# Tuning a minibinder against a fungal tRNA deaminase

The target is a fungal tRNA(adenine(34)) deaminase.

Target sequence: MSTYNPEFMKEALTVAQEAYDHFEVPVGCVFVLDNQKIIARGRNKPNESYNATRHAEIEAIDLILSEHDKDVFNQVDLYVTVEPCVMCASALRQVGIRHVYYGCGNDKFGGTGSVFNIHKDSRLDTTQSKGYPSEGGFFYEEAVIMLRKFYVRENQHAPVPRKKTNRVLKTEVAPIKKEEKSA

Starting binder sequence: MTQKEFVKLMKDGFDFLIEKGISKRIRRIIAENISLELGIYREDGMSEKSIRKLEREIKRFLNA

All structures and binding effects here are computed predictions, not measurements.

## Round 1: D12W

According to the structural model, D12W decreases binding to the target. Asp12, in the binder's first helix, only grazes target Asn51 and Thr53, and with tryptophan there the binder has no reliable placement. A bulky ring may be hard to accommodate at this edge of the interface. The starting design remains the incumbent, the best design so far, on which the next change is made.

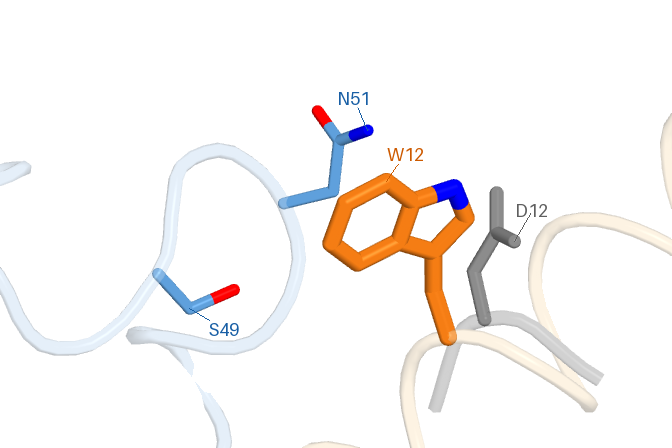
D12W near target Ser49 and Asn51, with the old side chain in gray, the new one in orange and target residues in blue. Dashes in these pictures mark polar contacts in a single prediction; only those that persist from model to model count as bonds in the text.

## Round 2: L17V

The L17V mutant is expected to bind about as well as the incumbent. Leu17, in the first helix, rests against target His55 and Ile58, while the shorter valine reaches only Ile58. Binder Met10 also loses target Met87, but binder Ile22 gains target Glu59 and Asp62, which may compensate. Leu17 stays.

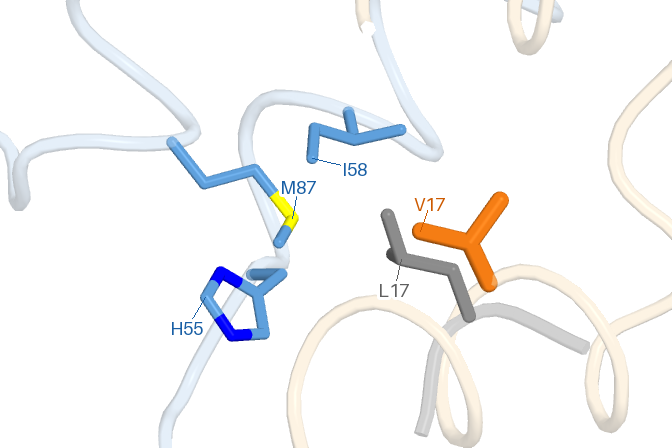
L17V with target His55, Ile58 and Met87.

## Round 3: I40K

I40K leaves the binder's predicted hold looser than the incumbent's. Ile40, in the second helix, lies against target Asp121, Arg123 and Leu124. The lysine variant cannot be placed with confidence, perhaps because it trades a branched hydrophobic surface for a positive charge near target Arg123. The change is dropped.

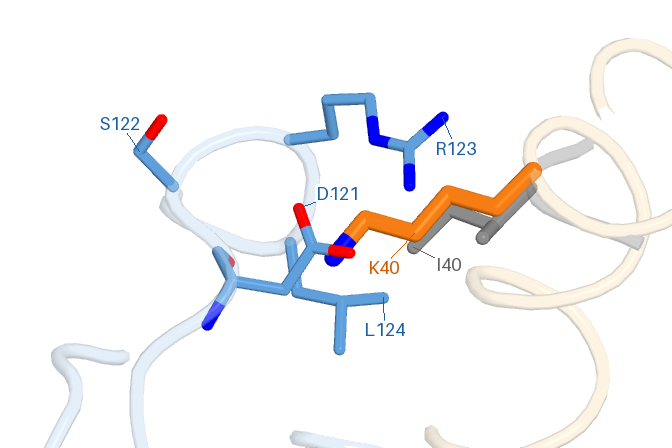
I40K, overlaid on the earlier design's pose, with target Asp121, Ser122, Arg123 and Leu124.

## Round 4: E43G

The E43G variant is predicted to bind worse. Glu43, in the second helix, forms a salt bridge with target Arg123, and the variant has no well-defined binding mode. Glycine both removes the charge and tends to destabilize helices, so either effect could be responsible. Glu43 is retained.

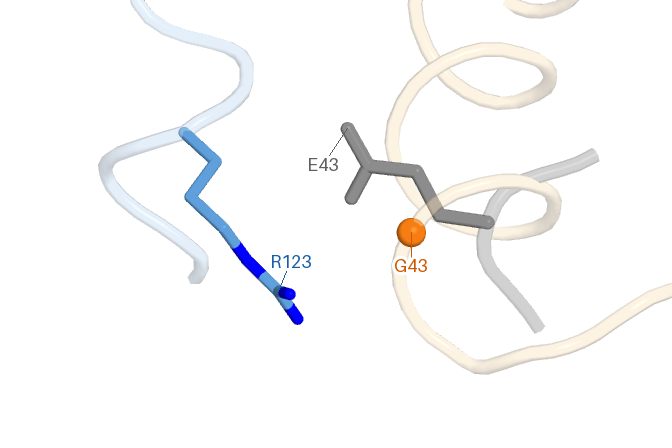
E43G beside target Arg123.

## Round 5: I26W

Computed scoring places I26W below the incumbent. Ile26, early in the second helix, fits against target Ile61 and Asp62. With tryptophan the modelled complex becomes uncertain, suggesting that a space suited to isoleucine cannot take a broad, rigid ring. The binder keeps Ile26.

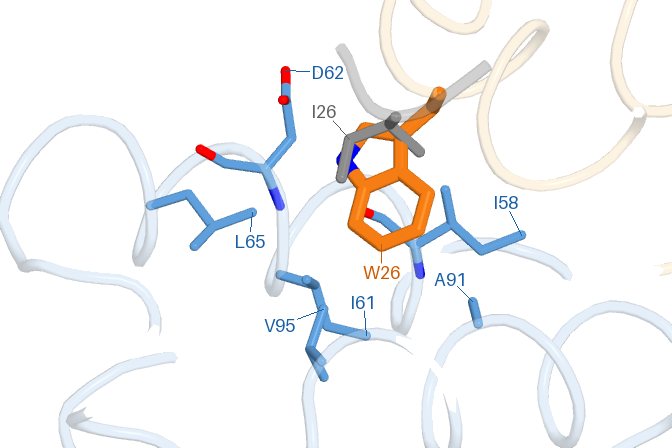
I26W among target Ile58, Ile61, Asp62, Leu65, Ala91 and Val95.

## Round 6: L9I and N33Y

Computationally, the binder carrying L9I and N33Y compares unfavorably with the incumbent. Leu9, in the first helix, touches target Lys108 and Phe109, while Asn33, in the second, hydrogen-bonds to target Ser90 and Gln94. The variant gives no trustworthy pose. Altered branching at position 9 or added bulk at 33 could be the cause, but the pair cannot be separated here. Neither is kept.

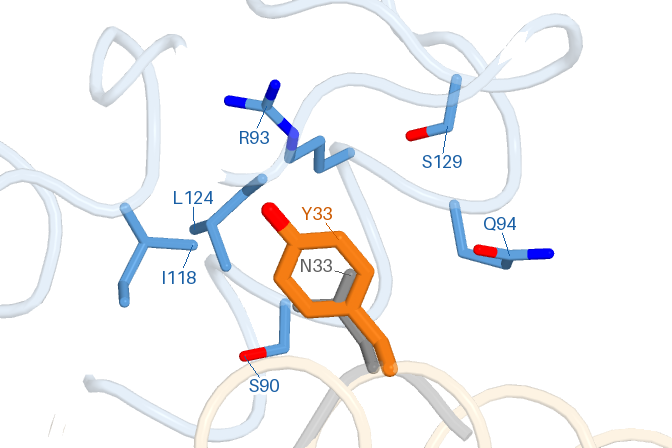
N33Y with nearby target residues, including Ser90, Arg93 and Gln94.

## Round 7: Y41L

In the structural model, Y41L decreases binding. Tyr41, in the second helix, leans on target Phe116, and the leucine variant finds no convincing position on the target. Leucine is hydrophobic too, but it may lack the reach and flat face needed to meet that ring. Tyr41 stays.

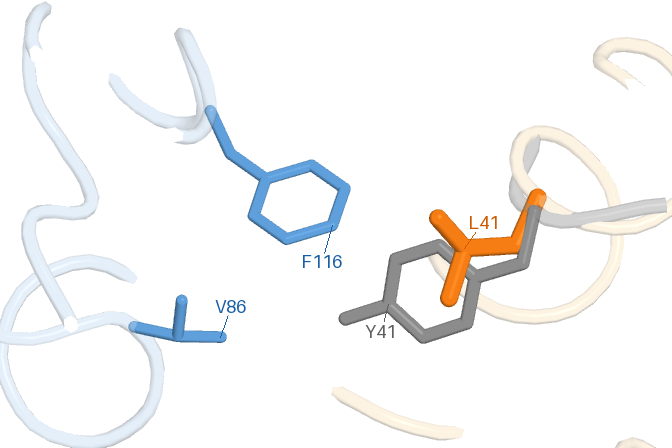
Y41L, overlaid on the earlier design's pose, with target Val86 and Phe116.

## Round 8: N33Q

The N33Q mutant is expected to bind far more avidly than the incumbent. Glutamine carries the same amide as asparagine, one carbon farther out. Binder Gln33 gives up the hydrogen bonds to target Ser90 and Gln94 but still touches both, and it now contacts target Arg93 and hydrogen-bonds to target Ser129. Binder Ile29 also gains target Val95.

The longer side chain may let this stretch of helix seat more comfortably. The N33Q variant becomes the incumbent.

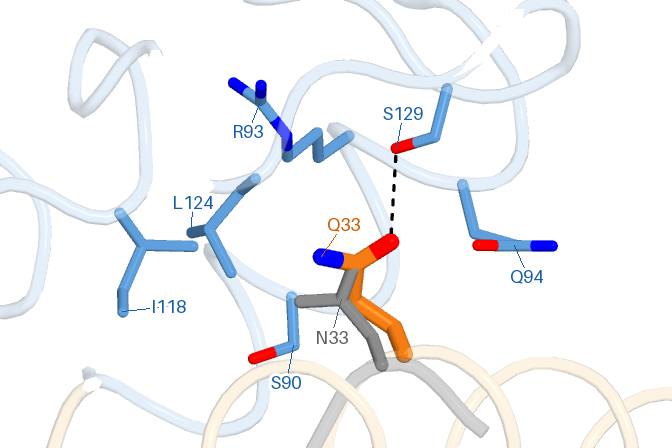
N33Q with nearby target residues, including Ser90, Arg93, Gln94 and Ser129.

## Round 9: D12Y

D12Y loosens the binder's modelled hold relative to the new incumbent. Neither aspartate nor tyrosine at this first-helix position makes a lasting contact with the target, so the contacts do not explain the decline. Asp12 is retained.

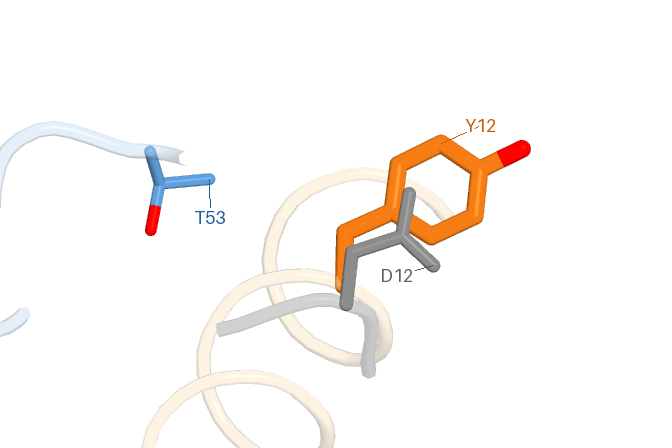
D12Y near target Thr53.

## Round 10: R25H

The R25H variant is predicted to bind about as well as the incumbent. Arg25, early in the second helix, forms a salt bridge with target Asp62, hydrogen-bonds to the backbone of target Asp62 and Leu65, and rests on Leu65. Histidine keeps only the packing, while binder Leu9 picks up target Lys108. Arginine's polar links seem to add little, possibly because water competes for them. The incumbent stands.

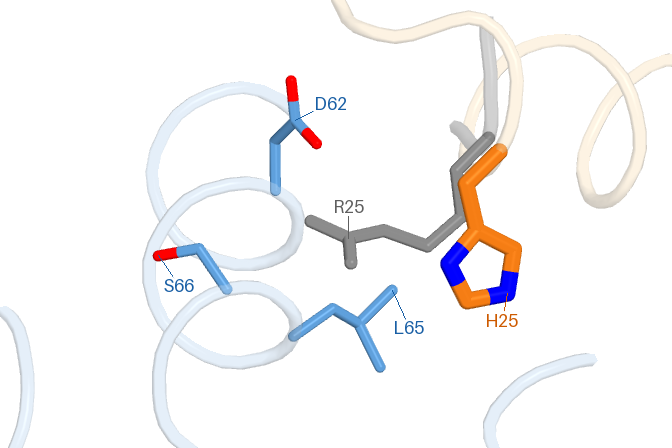
R25H with target Asp62, Leu65 and Ser66.

## Round 11: F16E and K32's precursor change, E32K

Computed scoring places F16E with E32K above the incumbent. In the first helix, Phe16 lies against target Asn47 and His55, whereas Glu16 forms a salt bridge with target Arg54 and a hydrogen bond to His55. In the second helix, Glu32 hydrogen-bonds to target Gln94, whereas Lys32 lies along Gln94 and hydrogen-bonds to target Gln128.

Elsewhere, binder Met10 gains target Val86 and binder Lys20 gains target Glu59, while binder Ser23 loses a backbone hydrogen bond to target Asp62. Both new side chains plausibly suit their polar surroundings, but neither can be credited alone. Both are carried forward.

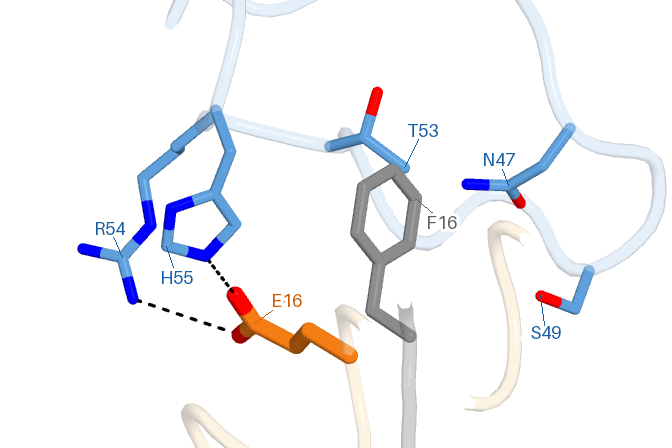
F16E with target Asn47, Ser49, Thr53, Arg54 and His55.

## Round 12: E16I and S23Y

Computationally, the binder carrying E16I and S23Y fares far worse than the incumbent, and its position on the target is unresolved. Isoleucine cannot reproduce the polar links from binder Glu16 to target Arg54 and His55. Ser23, in the loop between the binder's helices, hydrogen-bonds to target Asp62, and tyrosine would hold its hydroxyl much farther out. Either change could do the damage, and both are dropped.

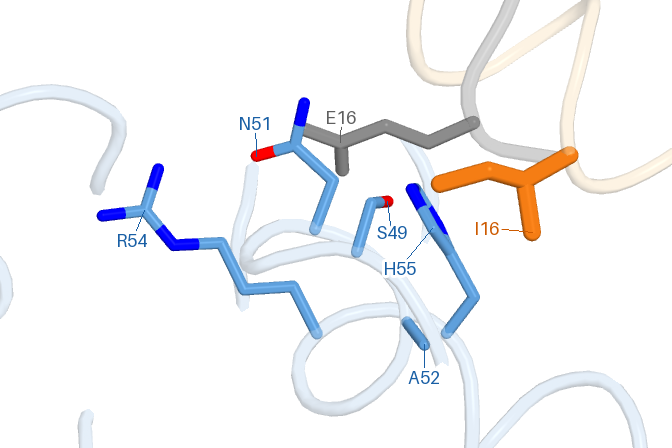
E16I with target Ser49, Asn51, Ala52, Arg54 and His55.

## Round 13: K32Q and E37K

According to the structural model, K32Q with E37K greatly decreases binding. Both sit in the second helix. Gln32 hydrogen-bonds to target Gln94 but lacks lysine's link to target Gln128. Lys37 keeps glutamate's packing against target Ile118 and Leu124, but swaps a hydrogen bond to target Ser90 for a salt bridge with target Asp121.

A new salt bridge is thus no guarantee of improvement, and the displaced hydrogen bonds may matter more. Lys32 and Glu37 stay.

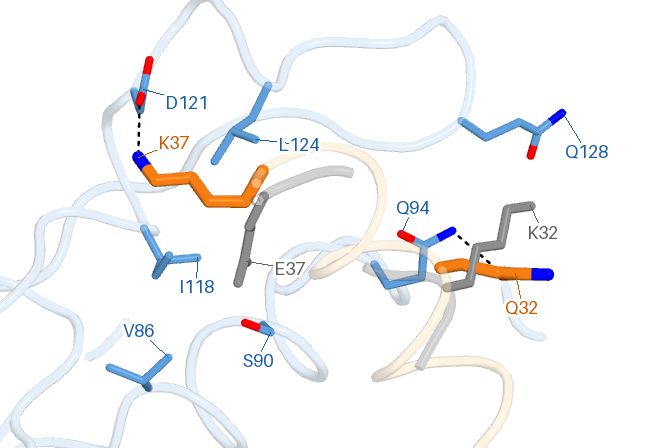
E37K and K32Q with nearby target residues, including Ser90, Gln94, Asp121 and Gln128.

## Round 14: Q33H

The Q33H mutant is expected to bind far less avidly than the incumbent. Histidine still touches target Ser90 and Arg93 and adds target Gln94 and Leu124. However, the hydrogen bond to target Ser129 disappears, as does the one from binder Lys32 to target Gln128. A rigid ring may fit poorly here and disturb its neighbor. Gln33 is retained.

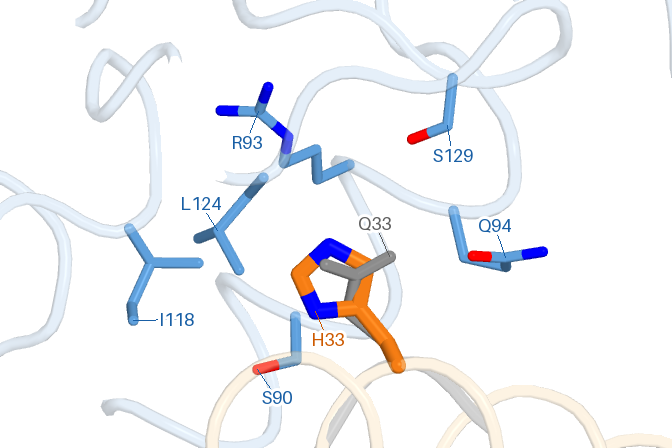
Q33H with target Ser90, Arg93, Gln94, Ile118, Leu124 and Ser129.

## Round 15: L9F

L9F leaves the binder's predicted hold tighter than the incumbent's. In the first helix, Leu9 touches only target Phe109, while phenylalanine also reaches target Cys85 and Val86.

The surrounding contacts shift as well. Binder Met1 gains target Phe109 and Phe116, and binder Phe6 gains target Val86. Binder Met10 loses target Val86 and Phe109, and binder Ile22 loses target Ile58. On balance, the larger ring appears to fill this hydrophobic patch better. L9F joins the incumbent.

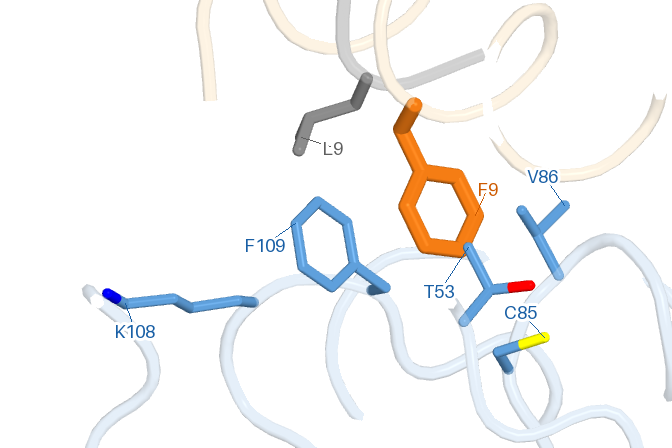
L9F with target Thr53, Cys85, Val86, Lys108 and Phe109.

## Round 16: Q33L

The Q33L variant is predicted to bind worse. Leucine preserves the packing against target Ser90, Arg93 and Gln94 and adds target Leu124, but cannot hydrogen-bond to target Ser129. Binder Lys32 loses its packing against target Gln94, while binder Lys20 gains a hydrogen bond to the backbone of target Ala52. Leucine may cover polar groups without offering them a partner. The change is dropped.

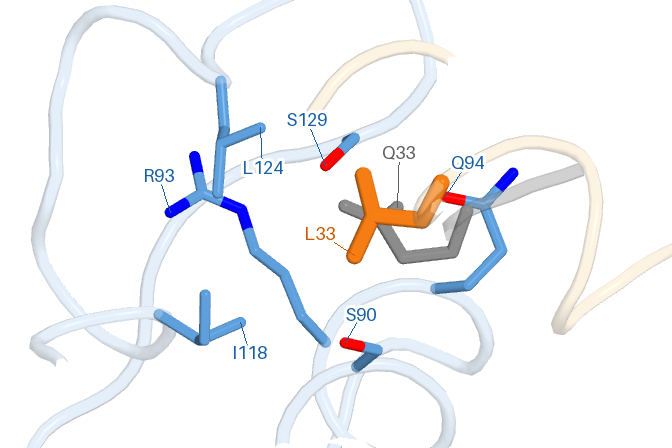
Q33L with nearby target residues, including Ser90, Gln94, Leu124 and Ser129.

## Round 17: Q33G

Computed scoring places Q33G roughly level with the incumbent. Glycine only brushes target Ser90 and Gln94, giving up the contacts with target Arg93 and Ser129. Binder Ile30 also loses target Ala91, and binder Lys32 loses target Gln94.

These losses do not explain a level result, but they suggest that the bond to target Ser129 is dispensable. Glutamine's advantage over asparagine, histidine and leucine may lie largely in avoiding an awkward fit, which glycine avoids too. Gln33 stays.

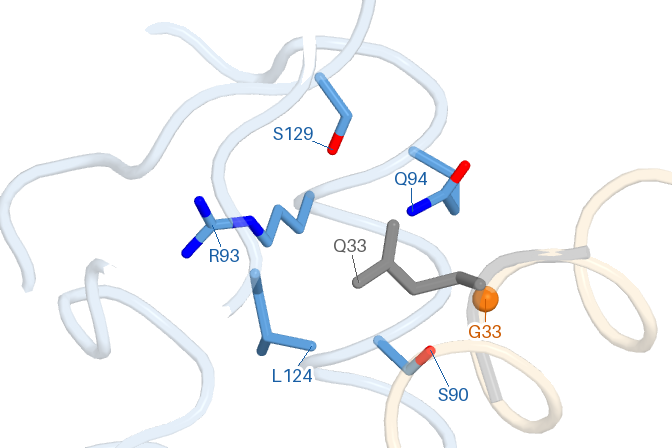
Q33G with target Ser90, Arg93, Gln94, Leu124 and Ser129.

## The resulting design

The best design overall carries L9F, F16E, E32K and N33Q. It is predicted to bind far better than the starting design, and its interface is modelled with confidence.

Final binder sequence: MTQKEFVKFMKDGFDELIEKGISKRIRRIIAKQISLELGIYREDGMSEKSIRKLEREIKRFLNA

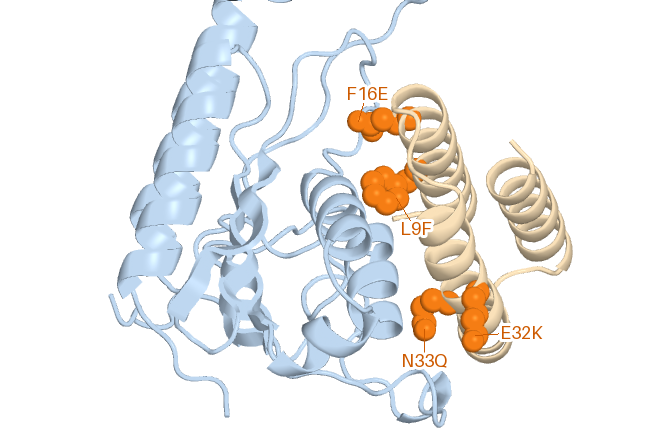
The whole final complex, with the target in pale blue, the binder in pale orange and side chains that differ from the start as orange spheres.

## What this target wants from a binder

The predictions favor hydrophobic packing from both helices. Aromatic rings at binder positions 6, 9 and 41 cover target Cys85, Val86, Phe109 and Phe116, and leucine does less well at both 9 and 41. Binder Met10 and Phe14 meet target Met87. Aliphatic side chains at binder positions 17, 26, 29 and 30 cover the surface around target Ile58, Ile61, Ala91 and Val95, while binder Ile40 meets target Arg123 and Leu124.

Around this core, the favored design has matched polar groups. Acidic residues at binder positions 43 and 44 pair with target Arg123, and binder Lys20 pairs with target Glu59. Binder Ser23, Lys32 and Glu37 hydrogen-bond to target Asp62, Gln128 and Ser90, respectively, though their individual worth is untested. Binder Glu16 likewise arrives in a paired change, and it is not among the final model's contacts. At binder position 33, the predictions favor glutamine and tolerate glycine. Valine at 17 and histidine at 25 are also tolerated.

The predictions disfavor asparagine, histidine or leucine at binder position 33, large aromatic rings at 12 and 26, lysine at 40 and glycine at 43. They also strongly disfavor E16I combined with S23Y, and K32Q combined with E37K.